Researcher: The target is a polymerase beta nucleotidyltransferase domain-containing protein from the Parcubacteria group.

Target sequence: MITNEQKNKIAEIAKRHKLALVVLFGSQATGHTHRRSDVDIGYVADKEIDYRENYEISMEMARIFKNPDVELVNIYNVAPDFKKQIADTGIVLYDGNESVFDLFKIHANRIYMETKSLRDYRLTYIKSFLQRYAQ

Starting nanobody, numbered sequentially along the chain: QVKLQQSGGGLVQPGGSLRLSCAASESLEFFNLMGWYRQAPGNQRELVATISFFGGKNYADSVKGRFTISRDNAKNTVYLQMNNLEPGDTAVYYCNLKRNSPSGGTESYWGQGTQVTVSS

Structure prediction before any mutation:
Amino acid sequence: MITNEQKNKIAEIAKRHKLALVVLFGSQATGHTHRRSDVDIGYVADKEIDYRENYEISMEMARIFKNPDVELVNIYNVAPDFKKQIADTGIVLYDGNESVFDLFKIHANRIYMETKSLRDYRLTYIKSFLQRYAQ
Amino acid sequence: QVKLQQSGGGLVQPGGSLRLSCAASESLEFFNLMGWYRQAPGNQRELVATISFFGGKNYADSVKGRFTISRDNAKNTVYLQMNNLEPGDTAVYYCNLKRNSPSGGTESYWGQGTQVTVSS
């Protein structure tokens, strides 16, 4: 459970770096990059956050959570199914105008649905291939 | 492929106003960040203004209070209203739209550029 002191510190970081939204989530999207994190922090920002600024924010977050293994992720840029998973299960740590997470959920669901036919086609193709070759 | 068509530049006297437009061939709702950059001869391209999908705006210090970024989702168009123009605002202005790549990461699209000239 996050304390009021931790919330205030996260809000200060978010305002300074122009983050519109900060959420806590699991690190499922990084499995292929062989990265592990006990604390996965997602953000949406009103500006581009480069590598140096990302690292600075992650260090500030690591101090708040007392955990060196913080990963900071731009959740607008993740794959559609992962984005939807974050929208469905993410825990809001900061929301700049109390509505950004709701807008993120709408965006994530729309993108997920608009890419659904491609995902369904891949599954149908794989299923047909496996049935044909009985492997 | 996303195509961006810019319009609205030109020659203006100091203190004057211009509005730049950037029409996208796809819905703006698919883009995370939309913005304007400018480049004067011999200089690096610099940020002027951005607007995020979520409505947050960011401006370079040199244009705060004089320039306003906005969008019209029905027209798939991003605007830059430039007021109280100064000779130092003379540059080629480029619109830029960024979105989520299907494989993850960011795709970035640029307009063709619009000349703005503020003559003293």

All structures and outcomes here are computed predictions, with no binding measured.

What does N32F/T106H do to the nanobody?

Modeller: Predicted binding is about the same, so the starting design remains the running best. Originally, N32 in CDR1 rests against the target's Y76 and makes a backbone hydrogen bond to it, while T106 in CDR3 hydrogen-bonds to the target's N77. The candidate's placement is too uncertain to say what replaces these contacts.

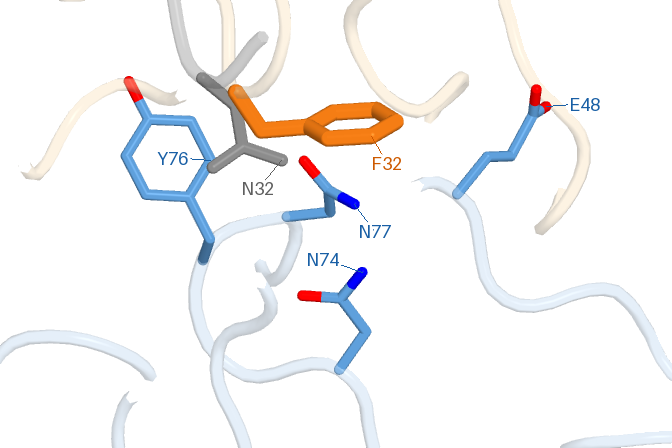
N32F near target Y76 and N77, with the old side chain gray, the new one orange and target residues blue. Each close-up shows one of several predicted models, with close polar atoms joined by dashes; the text counts only contacts that most of the models share.

Researcher: What about F30H/G56K?

Modeller: That pair is predicted to weaken binding and is dropped. F30 in CDR1 lies against target I111 and E114, and G56 in CDR2 grazes target D46. Histidine may suit the nonpolar I111 less well, but without a reliable pose neither mutation can be singled out.

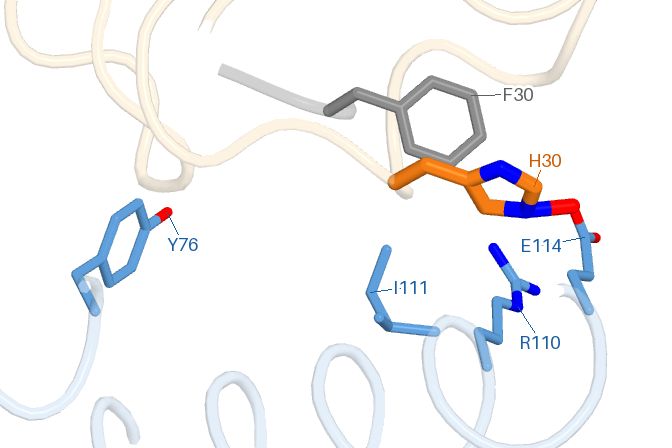
F30H near target R110, I111 and E114.

Researcher: And E29W/F30W in CDR1?

Modeller: It is predicted to be tolerated, with no real gain, so the starting design stays. W30 keeps phenylalanine's contacts with target I111 and E114. E29 only skims target Y76, H107 and R110, whereas W29 settles against I106 and R110. The contacts don't explain why that brings no benefit.

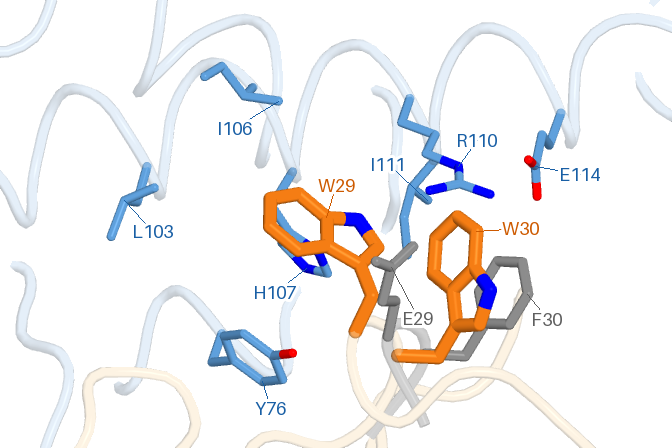
E29W/F30W near target I106, R110, I111 and E114.

Researcher: What happens with N100D in CDR3?

Modeller: Predicted binding is much stronger, making this the running best. N100 touches target N77 and hydrogen-bonds to the backbone of V78. D100 instead lies against Y76, forms a salt bridge with K83 and hydrogen-bonds to H107. The two side chains are nearly the same size, so the negative charge probably drives the gain. Elsewhere, the binder's L33 gains contact with target D46, its F53 loses Y76 and H107, and its F54 loses F104.

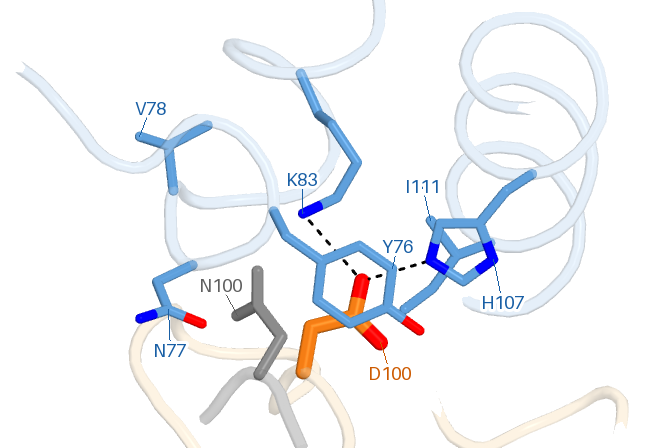
N100D among target Y76, N77, V78, K83 and H107.

Researcher: With D100 in place, how does G56H/G105T fare?

Modeller: It is predicted to bind far worse and is discarded. G56 sits at the edge of target D46, and G105 in CDR3 makes a backbone-to-backbone hydrogen bond with target N77. Glycine may permit a close approach that larger residues hinder, though no dependable pose shows this.

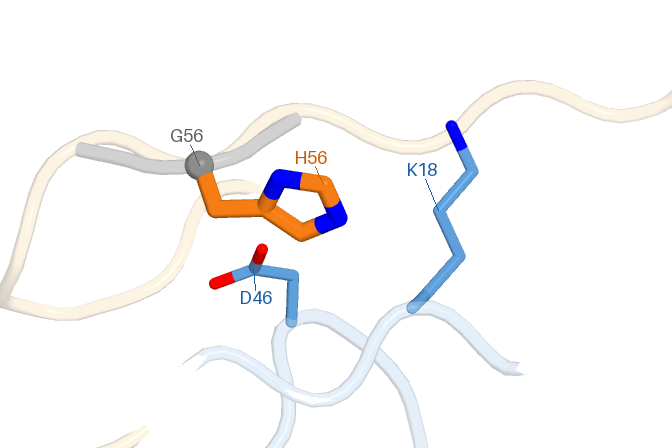
G56H near target K18 and D46, laid onto the earlier design's pose.

Researcher: What about T50R in CDR2?

Modeller: This is computed to be highly unfavorable, so T50 stays. Its hydroxyl hydrogen-bonds to the backbone of target D46. The candidate has no trustworthy placement, but arginine is plausibly too long to reproduce that short-range bond.

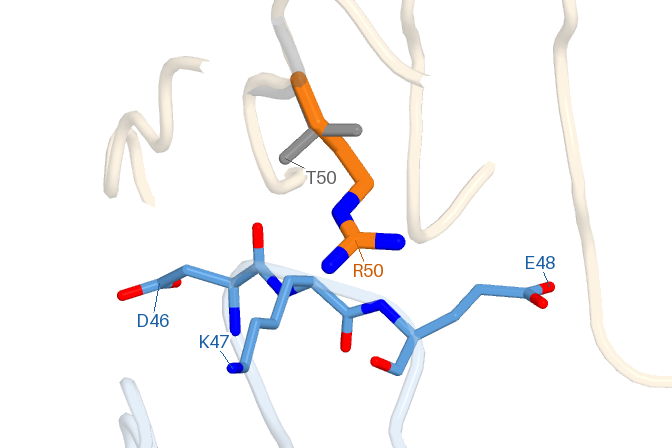
T50R near target D46, K47 and E48, laid onto the earlier design's pose.

Researcher: And S101K/G104L in CDR3?

Modeller: Predicted binding is far weaker, and neither mutation is kept. S101 just brushes target P80, and G104 brushes N77, V78 and A79. Larger side chains might crowd or reshape the loop, but the new pose is unresolved and the cause unclear.

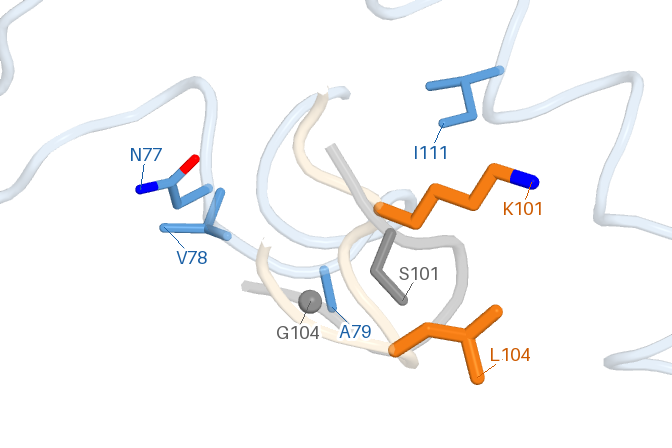
S101K/G104L near target N77, V78, A79 and I111, laid onto the earlier design's pose.

Researcher: What does G105L do alone?

Modeller: It is predicted to be severely damaging, so glycine stays. No convincing pose emerges to show whether the backbone bond to target N77 survives. Together with the earlier threonine candidate, this suggests the loop needs glycine's compactness or flexibility here.

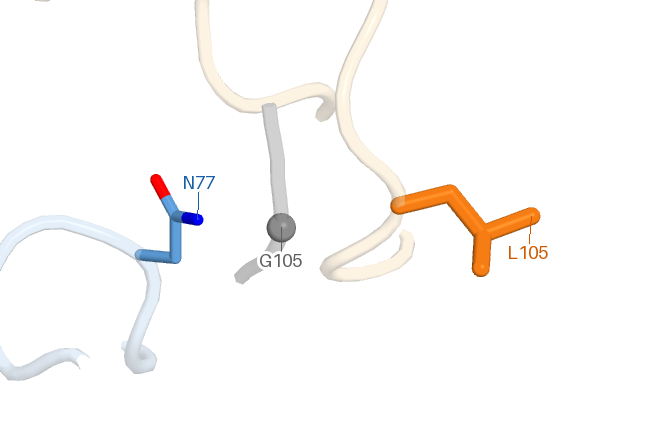
G105L beside target N77.

Researcher: How about S52R in CDR2?

Modeller: That is predicted to weaken binding greatly, and S52 is retained. Serine nestles against target D46 and hydrogen-bonds to it. Arginine could pair with an aspartate in principle, but this complex is poorly defined. The site probably favors a short hydrogen-bond donor over a long charged one.

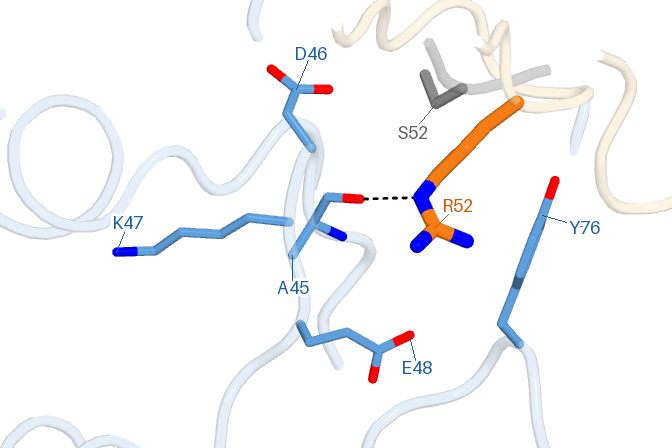
S52R near target A45, D46, K47 and E48.

Researcher: What about D100W?

Modeller: It is predicted to bind much worse, leaving the running best unchanged. Aspartate touches target Y76 and bonds with K83 and H107. Tryptophan's position is uncertain, but it cannot form the salt bridge and may be too bulky.

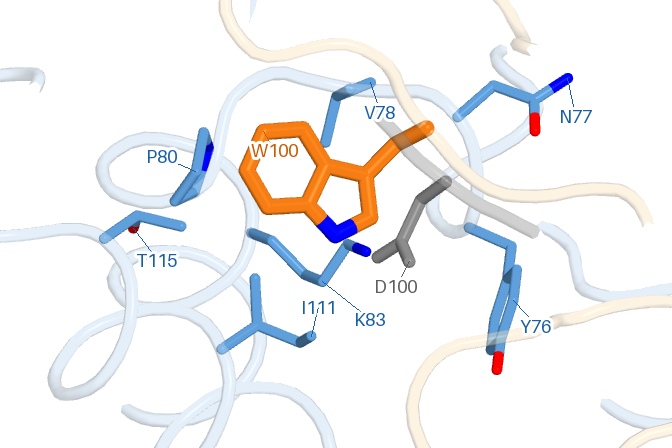
D100W near target Y76, P80, K83 and I111.

Researcher: And F53T/K57T in CDR2?

Modeller: The pair is computed to be favorable and becomes the running best. F53 by now only grazes target L103, and T53 has no consistent contact. K57 skims target K18 and D46, while T57 makes a backbone hydrogen bond to K18. Removing a positive charge near that lysine may help, but the two mutations' contributions aren't separated.

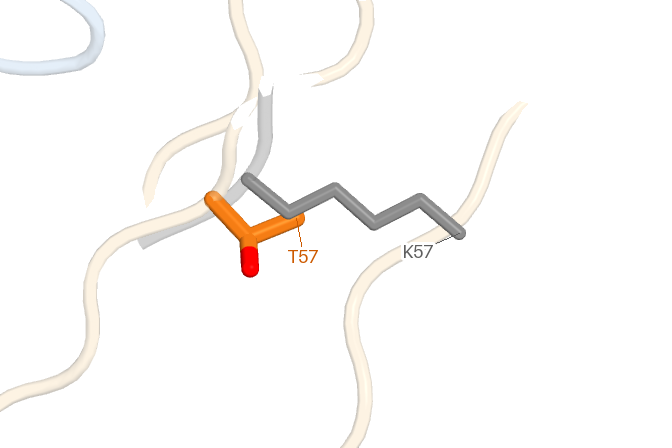
K57T, with no target residue close enough to be drawn.

Researcher: From there, what does T57K/D100Q do?

Modeller: Predicted binding is much weaker, so both are rejected. T57 has its backbone bond to target K18, and D100 its links to Y76, K83 and H107. The candidate can't be placed with confidence. An earlier running best carried K57, so I suspect the neutral glutamine, which gives up the salt bridge, though this pair doesn't isolate it.

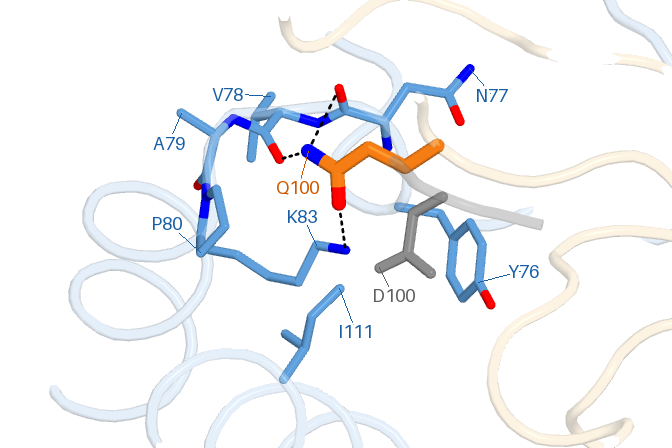
D100Q near target Y76, N77 and K83.

Researcher: What about N32Y/T106S?

Modeller: It is predicted to strengthen binding and takes over as the running best. Y32 keeps asparagine's contact with target Y76 and adds a hydrogen bond to N77. T106 had a hydrogen bond to N77, which S106 only brushes. The binder's F54 also regains contact with Y76. Tyrosine's hydroxyl might explain the contrast with the earlier phenylalanine, but the other mutations differ too.

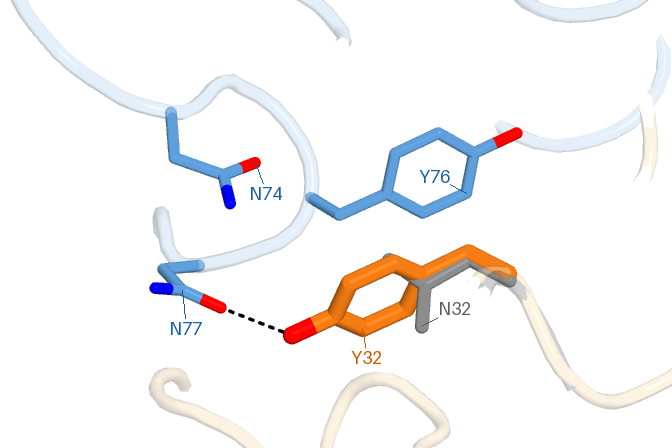
N32Y near target N74, Y76 and N77.

Researcher: And L33Y/S101F?

Modeller: That is computed to be strongly unfavorable and isn't carried forward. L33 in CDR1 fits against target D46, K47 and E48, while S101 now lightly touches I111. Either aromatic ring could be too large, and no reliable pose distinguishes them.

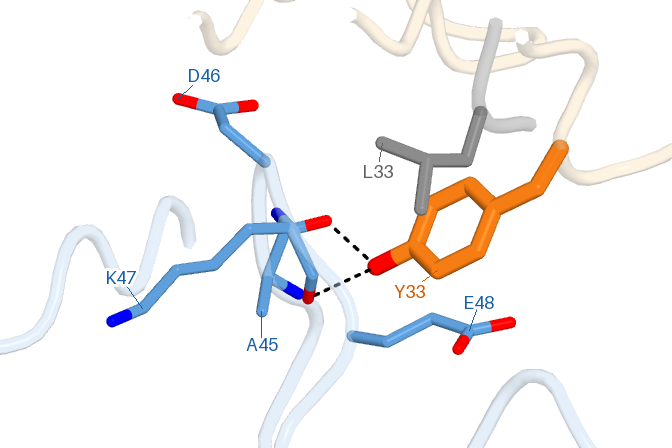
L33Y near target D46, K47 and E48.

Researcher: How does T53L/F54K fare?

Modeller: It is predicted to bind worse and is set aside. T53 hardly reaches target Y76, whereas L53 lies against Y76 and L103. F54 sits among target V44, Y76, V100 and L103. K54 keeps V100 and L103, touches N97 and hydrogen-bonds to S99, but loses V44 and Y76. Putting a charge in this largely nonpolar patch probably outweighs the new contacts, although neither mutation appears alone.

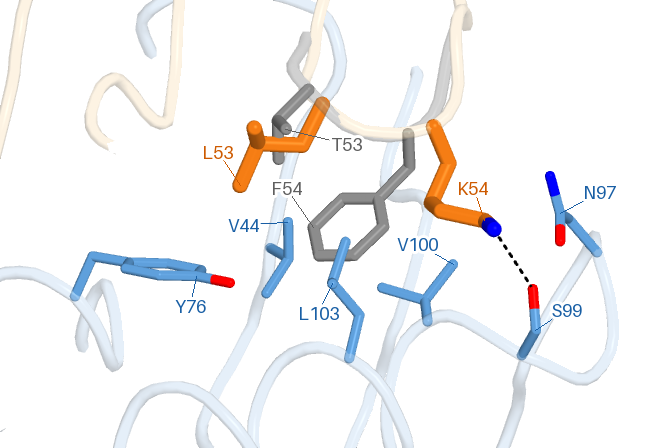
T53L/F54K among target V44, Y76, S99, V100 and L103.

Researcher: Which design is best overall?

Modeller: The one carrying N32Y/F53T/K57T/N100D/T106S. It is predicted to bind far better than the starting design, with a confidently modelled interface.

Final sequence: QVKLQQSGGGLVQPGGSLRLSCAASESLEFFYLMGWYRQAPGNQRELVATISTFGGTNYADSVKGRFTISRDNAKNTVYLQMNNLEPGDTAVYYCNLKRDSPSGGSESYWGQGTQVTVSS

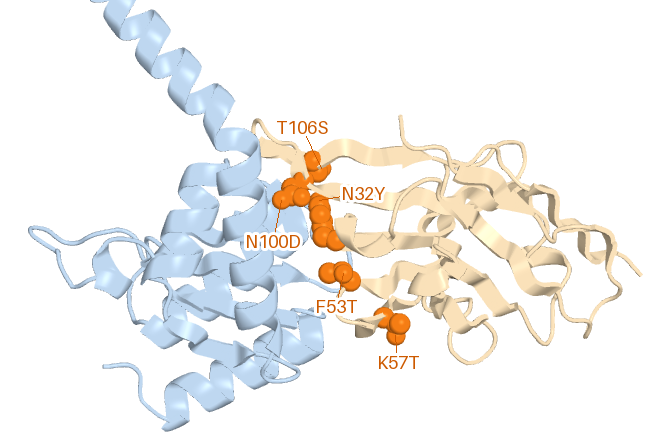
The final complex, with the target pale blue, the binder pale orange and side chains that differ from the start as orange spheres.

Researcher: So what does this target want from a binder?

Modeller: The predictions most clearly favor aspartate at binder position 100, facing target K83 and H107. Around target Y76 and N77, they favor a binder with tyrosine at 32 and glycine at 105, plus phenylalanine at 54 for the patch of V44, Y76, V100 and L103.

Along the target's D46 to E48 loop, the favored design has short hydroxyl side chains at 50 and 52, leucine at 33, N58 against target K18 and K47, and K98 in a salt bridge with target E48.

The predictions argue against arginine at 50 or 52, replacing G105 and losing the charge at 100. Less certainly, since these come from paired mutations, they disfavor a positive charge at 54 and added bulk at 33, 56, 101 or 104.